# Design review of an antibody Fv against connector enhancer of kinase suppressor of ras 3-like

## The starting design and its footprint

The starting design was an antibody Fv modelled against a mostly helical surface of connector enhancer of kinase suppressor of ras 3-like, from Camelidae. All structures and outcomes described here were computed, not measured.

Target sequence, possibly a single domain of the protein: MAQSFRLFQGDPTVTSSPTEVRAWIEELDYSFLVYGEKFERAEINGEKLHDITRQKLNELGIIRTDHQDIILKAVANIYKKNKVEQQAMQREDQCVRISK

Starting design: VH: QVQLPESGPRLVKPSETLSLTCSVSGESISNRNNYWTWIRQHPGKGLEWIGNIDHSGSTNYSPSLKTRLTISIDTSKNQFYLRLNSATAADTAVYYCARTLIYRSRNVTLPLGIDVWGQGTTVTVSS VL: DIVMTQSPLSLPVTPGEPASISCRSSQSVLFGNVLNMLDWYLQKPGQSPQLLIYLGEVRGSGVPDRFSGSGSGTYFTLKISRVEAEDVGVYYCMQLRQTPYTFGQGTKVEIK

The predicted pose of the binder on its target:
């Protein structure tokens, strides 16, 4: 197992690799350690993760509804957080342009 | 690539101390997410876990060897060590150093797999 | 101590055919009612052991898809869907549920 992907601590983005997505899912809960390979084998990158559905989770073999709920909530929170960060970066860029 | 060559005397006399060094390359021995592990394999037999040590020097020992066993770590040399006192013929084996991956979260530490093994060194205990 | 018992101890195989090895533990290796603390290793002739499976079912890095693990609690199976010549060697299961961590006695896989 490569050491480098265990150092990934941040939320995935649309450009995240399947390995980075695997690291993220495994950090959510220790019971998800058996799900990481399922995501990586299905080549779930950051873009596919952001669009993930309960049906896709079932197809991956993640059938416990309580685990599905945790994953879907975590994905939804990533999307909400990224919008807030994008808006903050846009305001910061406007501030830099004004001061010039 | 992480590599774990073992080194030390290949012949040990009975009652003397069996002493081995594992030199870790490609990774810092201070990584909190590993156990540094000793495993041995007796002639014509299976594998036996001896013990491990983490980055902080905390150890776990096989109870059958505990009274004779010391595992230690030197972070400045990136090495860890095996000492087995009062050697007997029963200690004749191939000795491996190895890396055990750990999952750590706030309240859970779990060993996962032994993903890197040294090449092994044969130690014979004989007069 | 948790005793790990493998079956069979010797397994002659024909390349291209499936193979199956079982491992039984004297106590449950289940952690937190969800994780099976069980590994599978292959020791090819003249080599050090290499990790195949951890947590009962997760393949190690670079391990081919033909290897799969299953089981829970006290009974586990390693399957090779299509044996290749490079798969010969001794297969070991290992429990990591509690110290001392213990190995099965090994299953020697060899070409008929």
């Amino acid at each position: 197992m490569a050491q480098s992907f265990r150092l990934f601590q941040g939320d995935p983005t649309v450009t995240s690799s399947p390995t980075e997505v695997r690291a993220w899912i495994e950090e959510l809960d220790y019971s998800f350690l058996v799900y990481g390979e399922k995501f990586e084998r299905a080549e779930i990158n950051g873009e596919k993760l952001h669009d993930i559905t309960r049906q896709k989770l079932n197809e991956l073999g993640i059938i416990r509804t309580d685990h599905q709920d945790i994953i879907l909530k975590a994905v939804a929170n990533i999307y909400k957080k990224n919008k807030v960060e994008q808006q903050a970066m846009q305001r910061e860029d406007q501030c830099v342009r004004i001061s010039k | 690539q992480v590599q774990l060559p073992e080194s030390g005397p290949r012949l040990v006399k009975p009652s003397e101390t069996l002493s081995l060094t594992c030199s870790v390359s490609g990774e810092s021995i201070s990584n909190r997410n590993n156990y540094w592990t000793w495993i041995r394999q007796h002639p014509g037999k299976g594998l036996e876990w001896i013990g491990n040590i983490d980055h902080s020097g905390s150890t776990n020992y096989s109870p059958s060897l505990k009274t004779r066993l010391t595992i230690s770590i030197d972070t400045s040399k990136n090495q860890f060590y095996l000492r087995l006192n009062s050697a007997t013929a029963a200690d004749t084996a191939v000795y491996y150093c190895a890396r055990t991956l750990i999952y750590r979260s706030r309240n859970v530490t779990l060993p996962l797999g032994i993903d890197v093994w040294g090449q092994g060194t044969t130690v014979t205990v004989s007069s | 101590d948790i005793v790990m018992t493998q079956s069979p101890l010797s397994l002659p195989v024909t390349p291209g055919e499936p193979a199956s090895i079982s491992c039984r533990s004297s106590q449950s290796v289940l952690f937190g009612n969800v994780l099976n603390m069980l590994d599978w290793y292959l020791q090819k002739p003249g080599q050090s052991p290499q990790l195949l499976i951890y947590l009962g079912e997760v393949r190690g890095s670079g391990v081919p898809d033909r290897f799969s693990g299953s089981g829970s609690g006290t009974y586990f199976t390693l399957k090779i869907s299509r044996v290749e010549a490079e798969d010969v060697g001794v297969y070991y299961c290992m429990q990591l549920r509690q110290t001392p961590y213990t190995f099965g006695q090994g299953t020697k896989v060899e070409i008929k």

Residues are numbered sequentially along each chain, without an antibody numbering scheme. Binder residues are marked heavy or light.

Target Tyr30 sat at the centre of the interface, surrounded by heavy Tyr103, Val108 and Leu110 from CDR-H3 and light Phe31, Val34 and Leu35 from CDR-L1. CDR-L2 followed the same helix across target Leu33, Val34 and Glu37. At the edges, heavy Asn33, Asn34 and Leu101 met target Arg6, and the framework residue light Tyr54 formed a hydrogen bond with target Arg22.

Each variant was made from the incumbent, the best design at that point, and compared with it.

## The helix around target Tyr30

The first variant combined heavy Y103M + light L55T + light R59N. Heavy Tyr103 had hydrogen-bonded to the backbone of target Glu26 and rested against target Tyr30 and Leu33. Light Leu55 had covered target Leu33 and Val34. Light Arg59 had held target Glu37 through packing, a salt bridge and a backbone hydrogen bond, while lying near the like charge of target Arg41.

The combination ranked far worse and was dropped. No reliable pose emerged, so the new contacts could not be described. Shrinking three contact residues at once probably removed too much support, but the blame could not be placed on any one mutation.

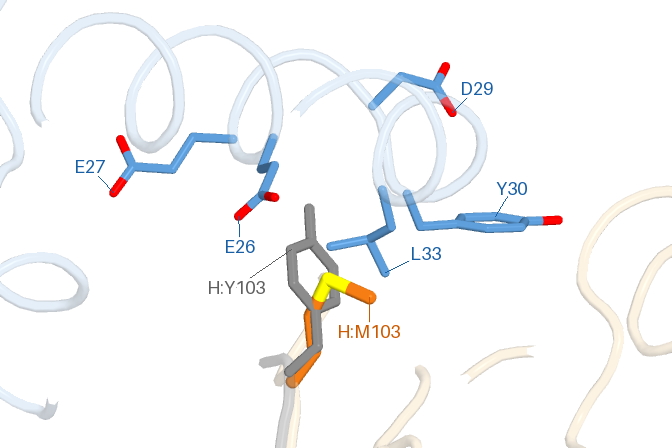
Heavy Y103M is laid onto the earlier design's pose beside target Glu26, Glu27, Asp29, Tyr30 and Leu33, with the old side chain in gray, the new one in orange and target residues in blue. Dashes in these pictures mark polar contacts in a single prediction; the text counts only contacts that most of the models share.

Heavy V108I added one carbon to a valine that leaned on target Tyr30. The mutation was predicted to be tolerated, with no real change in rank, and the starting design remained the incumbent. Isoleucine touched the same tyrosine and found no other partner, which suggested that the extra bulk had little to do.

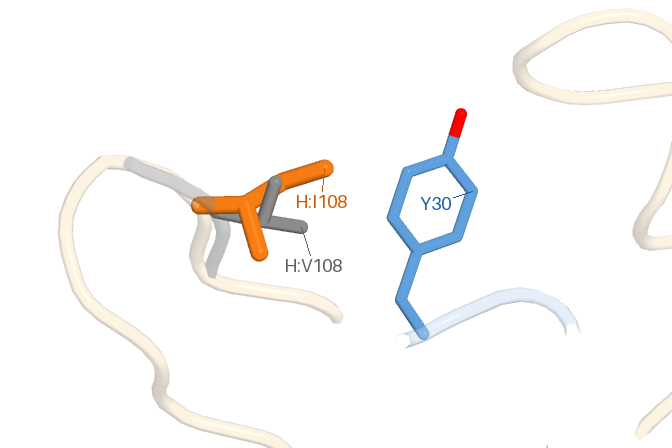
Heavy V108I is shown next to target Tyr30.

Light G32D put an acidic side chain on a CDR-L1 glycine that had only grazed target Tyr30. This variant ranked better and became the incumbent.

The aspartate both packed against target Tyr30 and hydrogen-bonded to it. A carboxylate is a good acceptor for a tyrosine hydroxyl, so the gain plausibly came from adding a polar partner to a mostly nonpolar enclosure. It came despite two losses: heavy Tyr103 gave up its bond to the target Glu26 backbone, and light Val34 its contact with target Tyr30.

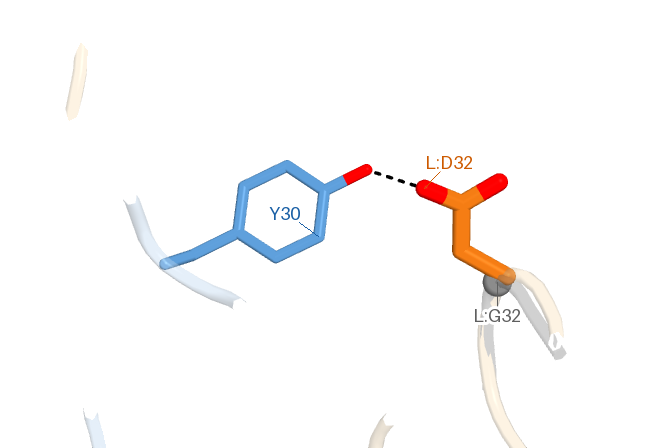
Light G32D is shown with target Tyr30.

Nearby, light L35F placed an aromatic ring where leucine had lain against target Tyr30. The mutation was predicted to be severely damaging, and leucine stayed.

Phenylalanine reached target Tyr30, Ser31 and Leu33, but the binder's pose moved. Light Gly60 and Val63 gained backbone hydrogen bonds to target Arg41, while heavy Asn33 and Asn34 lost their bonds to target Arg6 and heavy Leu101 came away from target Gln3. The ring was probably too large for the original fit, so its wider local contact came at the cost of displacing the Fv.

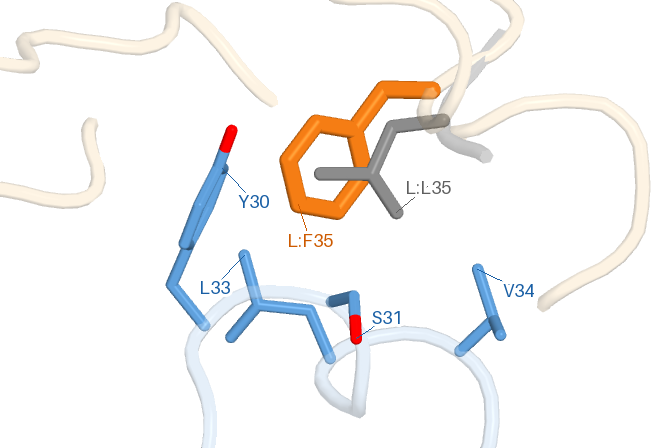
Light L35F appears among target Tyr30, Ser31, Leu33 and Val34.

## The target's N-terminus and the flanks of CDR-H3

Light S61G removed a CDR-L2 side chain from a position that had touched target Met1 and hydrogen-bonded to its backbone. The variant ranked about level with the incumbent and was not adopted. Glycine kept only a glancing contact with Met1. Chain ends are often mobile, which may explain why a bond there counted for so little.

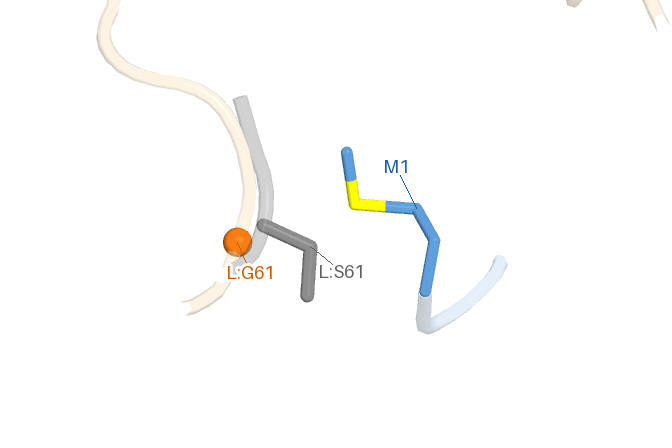
Light S61G is shown beside target Met1.

The next variant was heavy R99L + heavy L110S + heavy D115Y. Of these CDR-H3 residues, only Leu110 had made a consistent contact, against target Tyr30. The result was expected to be a much weaker binder and was set aside.

Neither heavy Leu99 nor heavy Ser110 engaged the target steadily, while heavy Tyr115 reached target Met1. Heavy Asn33, Asn34 and Leu101 all lost their hold on target Arg6. Reduced cover of Tyr30 was one likely cost. Replacing two charged residues at the base of CDR-H3 may also have altered the loop's shape, and the variant could not separate these effects.

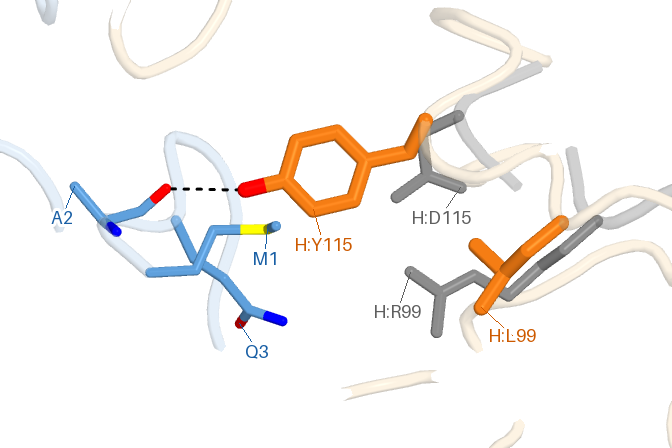
Heavy D115Y and heavy R99L are drawn with target Met1, Ala2 and Gln3.

## The charged patch at target Glu37 and Arg41

Light R59H changed an arginine that had formed a salt bridge and a backbone hydrogen bond with target Glu37. It had also packed against both target Glu37 and Arg41, bringing two positive charges close together. The mutation was predicted to stabilize the complex and was carried forward alongside light G32D.

Histidine kept the backbone bond and the packing on Glu37, and replaced the salt bridge with a hydrogen bond. Because histidine is mostly uncharged near neutral pH, it probably satisfied the glutamate without repelling Arg41. On a patch of mixed charge, a neutral polar residue can fit better than a charged one.

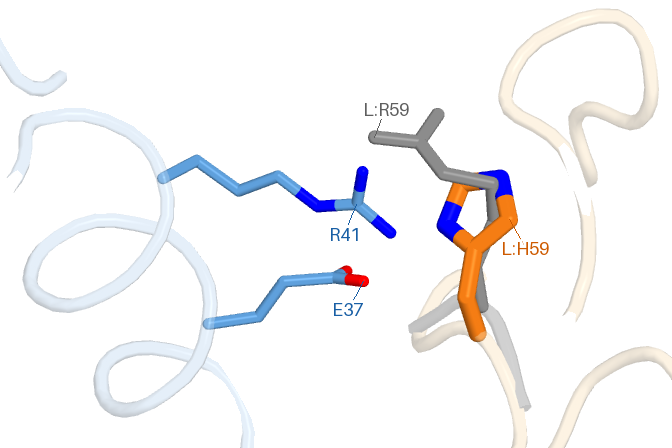
Light R59H is shown with target Glu37 and Arg41.

## The heavy-chain loops and their neighbours

Heavy L101P + heavy Y103W + light L96S altered both CDR3 loops. In the incumbent, heavy Leu101 had rested on target Arg6 and heavy Tyr103 on target Tyr30 and Leu33, while light Leu96 had no lasting contact with the target. The variant was superior by the score, and all three mutations entered the incumbent.

Heavy Trp103 kept both of the tyrosine's contacts, extended to target Asp29 and restored the hydrogen bond to the target Glu26 backbone. Heavy Pro101 and light Ser96 made no steady contact, and heavy Leu112 switched from target Phe5 to Leu33. An indole offers a broad surface together with a hydrogen-bond donor, which made tryptophan an appealing explanation. It was never tested alone, however, and the proline or serine could have contributed by reshaping the loops.

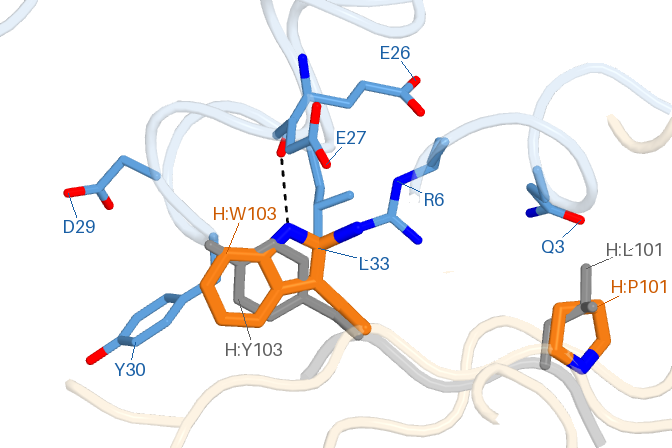
Heavy Y103W and heavy L101P are shown with target Gln3, Arg6, Glu26, Glu27, Asp29, Tyr30 and Leu33.

In CDR-H1, heavy N31W replaced an asparagine that had just brushed target Leu7. The ranking hardly moved, and the incumbent stood. Despite its size, tryptophan found no steady partner on the target, suggesting that this position lay outside the working interface.

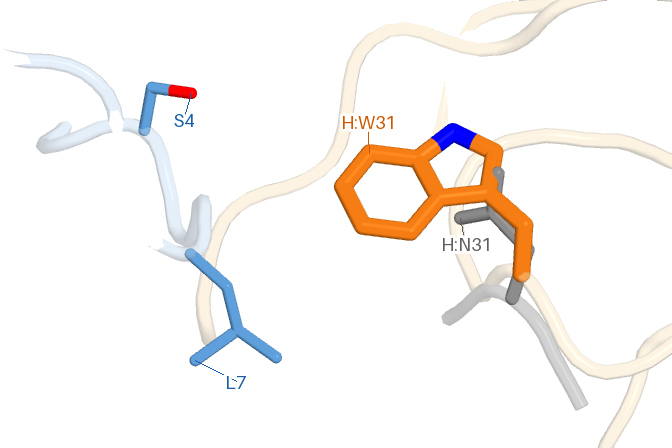
Heavy N31W is drawn with target Ser4 and Leu7.

## The side chains enclosing target Tyr30

Light F31M exchanged a phenylalanine that sat against target Tyr30 for a flexible, sulfur-containing side chain. This variant ranked worse and was discarded. Methionine still touched Tyr30, so the contacts alone did not explain the decline. A rigid aromatic ring may simply have matched the tyrosine better.

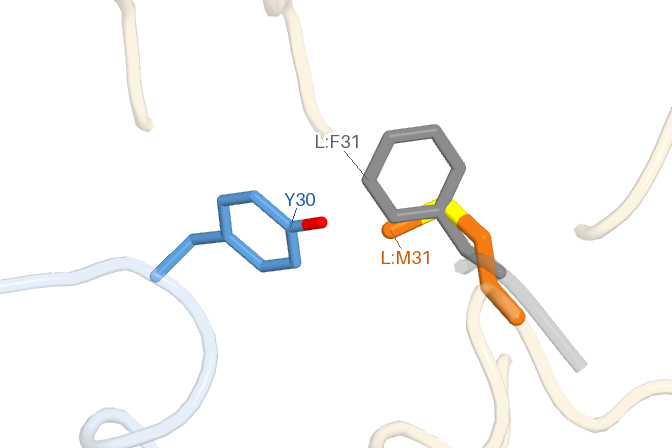
Light F31M is shown against target Tyr30.

Heavy L110M introduced methionine in place of another residue packed against target Tyr30. The mutation was predicted to destabilize the complex, and leucine was retained. Here too the contact survived and left the cause unclear. Leucine's branched shape possibly fitted more snugly, while methionine had more freedom to lose on binding.

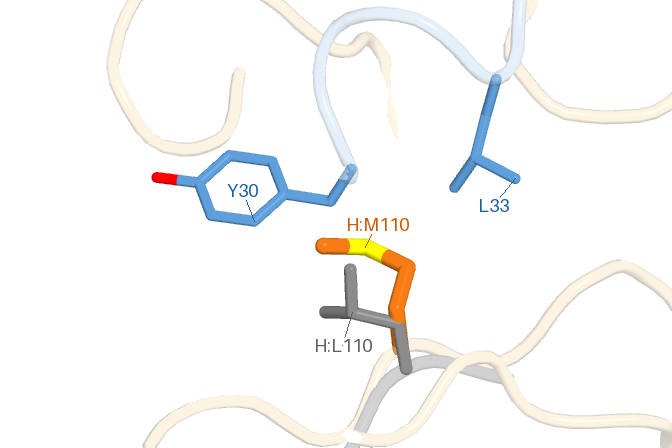
Heavy L110M appears with target Tyr30 and Leu33.

## The margins near target Val34 and Leu7

Light E57K reversed the charge of a CDR-L2 glutamate that had lain against target Val34. The swap was predicted to be tolerated but brought no gain, so it was not kept. Lysine made the same contact. Both residues could offer methylene groups to the valine, and the charge at the tip seemed to matter little.

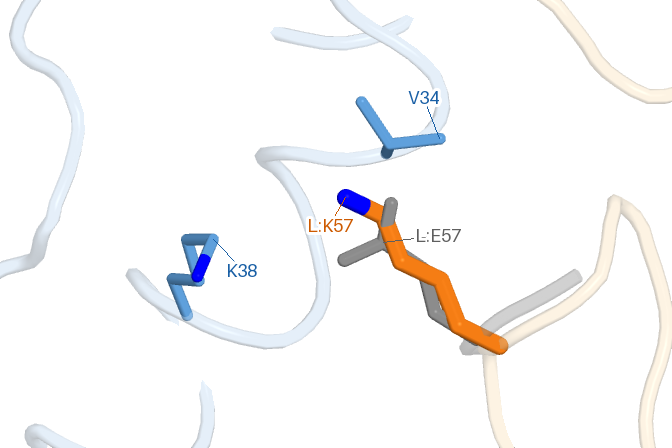
Light E57K is shown with target Val34 and Lys38.

Heavy N31S shortened the asparagine at the fringe of target Leu7. The variant was about equal by the score, leaving the incumbent unchanged. Serine made no consistent target contact. With both a small and a very large replacement proving neutral, this position appeared to contribute little.

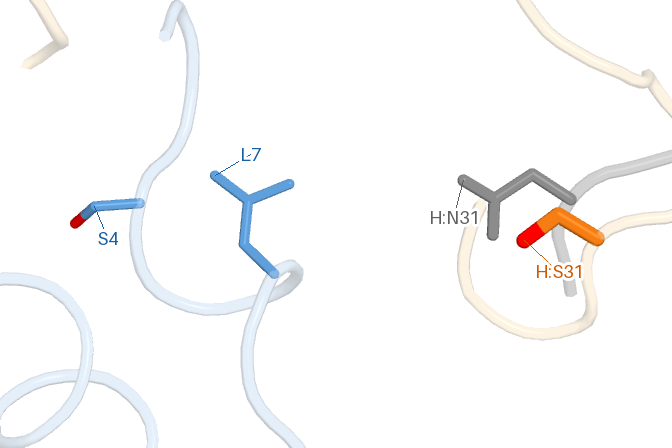
Heavy N31S is drawn with target Ser4 and Leu7.

## The nonpolar patch at target Leu33 and Val34

Another variant joined heavy R99L + heavy L110A + light L55Y. Heavy Arg99 had only skimmed target Ser4, heavy Leu110 had pressed on target Tyr30, and light Leu55 had spanned target Leu33 and Val34. The combination was far inferior by the score and went no further.

Heavy Leu99 and Ala110 had no steady target contacts, and light Tyr55 held only Leu33. Light Leu35 moved from target Tyr30 to Leu33, heavy Leu112 lost target Leu33, and light Glu57 lost target Val34. A gap beside Tyr30 and extra bulk beside Leu33 may together have disturbed the packing, although no mutation was isolated. Heavy R99L had now appeared in two poorly ranked variants, each time with a smaller residue at heavy position 110, so its own effect remained unknown.

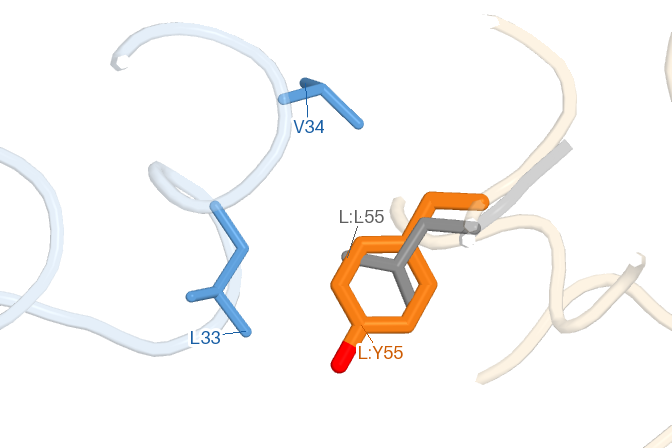
Light L55Y is shown beside target Leu33 and Val34.

Light L55S, on its own, put a small polar residue in place of the leucine covering target Leu33 and Val34. The variant was expected to be a weaker binder and was rejected.

Serine scarcely reached target Val34, and the pose shifted. Light Leu35 again traded target Tyr30 for Leu33, light Val34 picked up target Tyr30, and light His59 stopped packing against target Glu37. These changes suggested that the leucine had both covered the nonpolar patch and helped to seat the light chain along the helix.

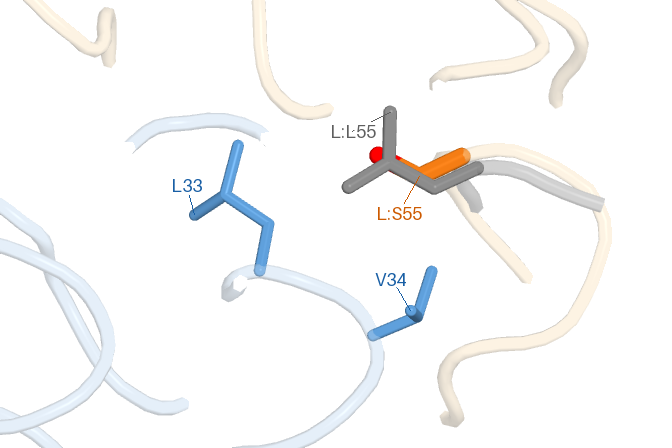
Light L55S is drawn with target Leu33 and Val34.

Light L55I replaced the same leucine, over target Leu33 and Val34, with its isomer. This variant ranked about the same as the incumbent, which kept its place. Isoleucine preserved both contacts, and light Val34 gained one with target Tyr30. Taken with the serine result, this implied that nonpolar bulk of about this size mattered more than the position of the branch.

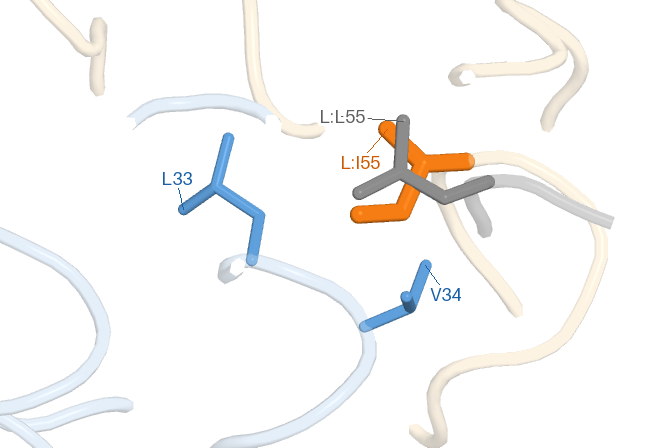
Light L55I appears next to target Leu33 and Val34.

## The interface as a whole

The best design carried heavy L101P + heavy Y103W + light G32D + light R59H + light L96S. It ranked far better than the starting design, and its interface was predicted with confidence.

Final design: VH: QVQLPESGPRLVKPSETLSLTCSVSGESISNRNNYWTWIRQHPGKGLEWIGNIDHSGSTNYSPSLKTRLTISIDTSKNQFYLRLNSATAADTAVYYCARTPIWRSRNVTLPLGIDVWGQGTTVTVSS VL: DIVMTQSPLSLPVTPGEPASISCRSSQSVLFDNVLNMLDWYLQKPGQSPQLLIYLGEVHGSGVPDRFSGSGSGTYFTLKISRVEAEDVGVYYCMQSRQTPYTFGQGTKVEIK

In its modelled complex, light His59 packed against and hydrogen-bonded to both target Glu37 and Arg41, and light Asp65 formed a salt bridge with that arginine. Light Tyr54 bonded to target Gln3 and Arg22, and heavy Asn33 rested on target Leu7. The original contacts with target Arg6 were gone, so they did not appear essential.

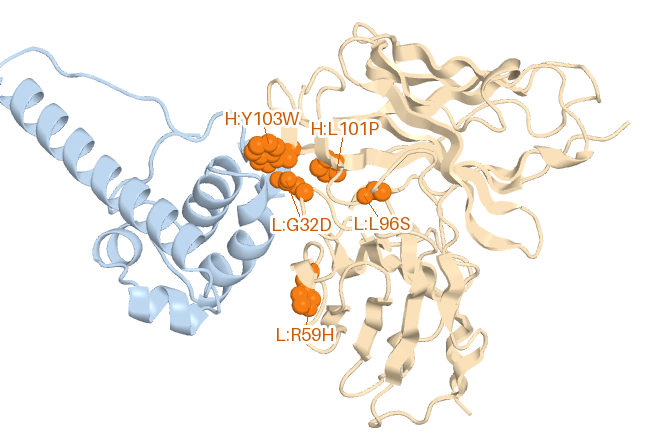
The whole final complex is shown with the target in pale blue, the binder in pale orange and the side chains that differ from the start as orange spheres.

## What the target asks of a binder

The predictions favored a close enclosure of target Tyr30, with an aromatic ring at light 31, leucines at light 35 and heavy 110, valine or isoleucine at heavy 108, and a hydrogen-bond acceptor such as aspartate at light 32. Tryptophan at heavy 103 reached from the target Glu26 backbone to Leu33, although its predicted benefit was seen only together with heavy Pro101 and light Ser96. Farther along the helix, the models favored leucine or isoleucine at light 55 over target Leu33 and Val34, and histidine in preference to arginine at light 59, beside target Glu37 and Arg41.

The mutations tried at heavy 31, light 57 and light 61 made little predicted difference. The predictions argued against phenylalanine at light 35, methionine at light 31 or heavy 110, serine at light 55, and combinations that cut back the nonpolar side chains covering target Tyr30, Leu33 and Val34.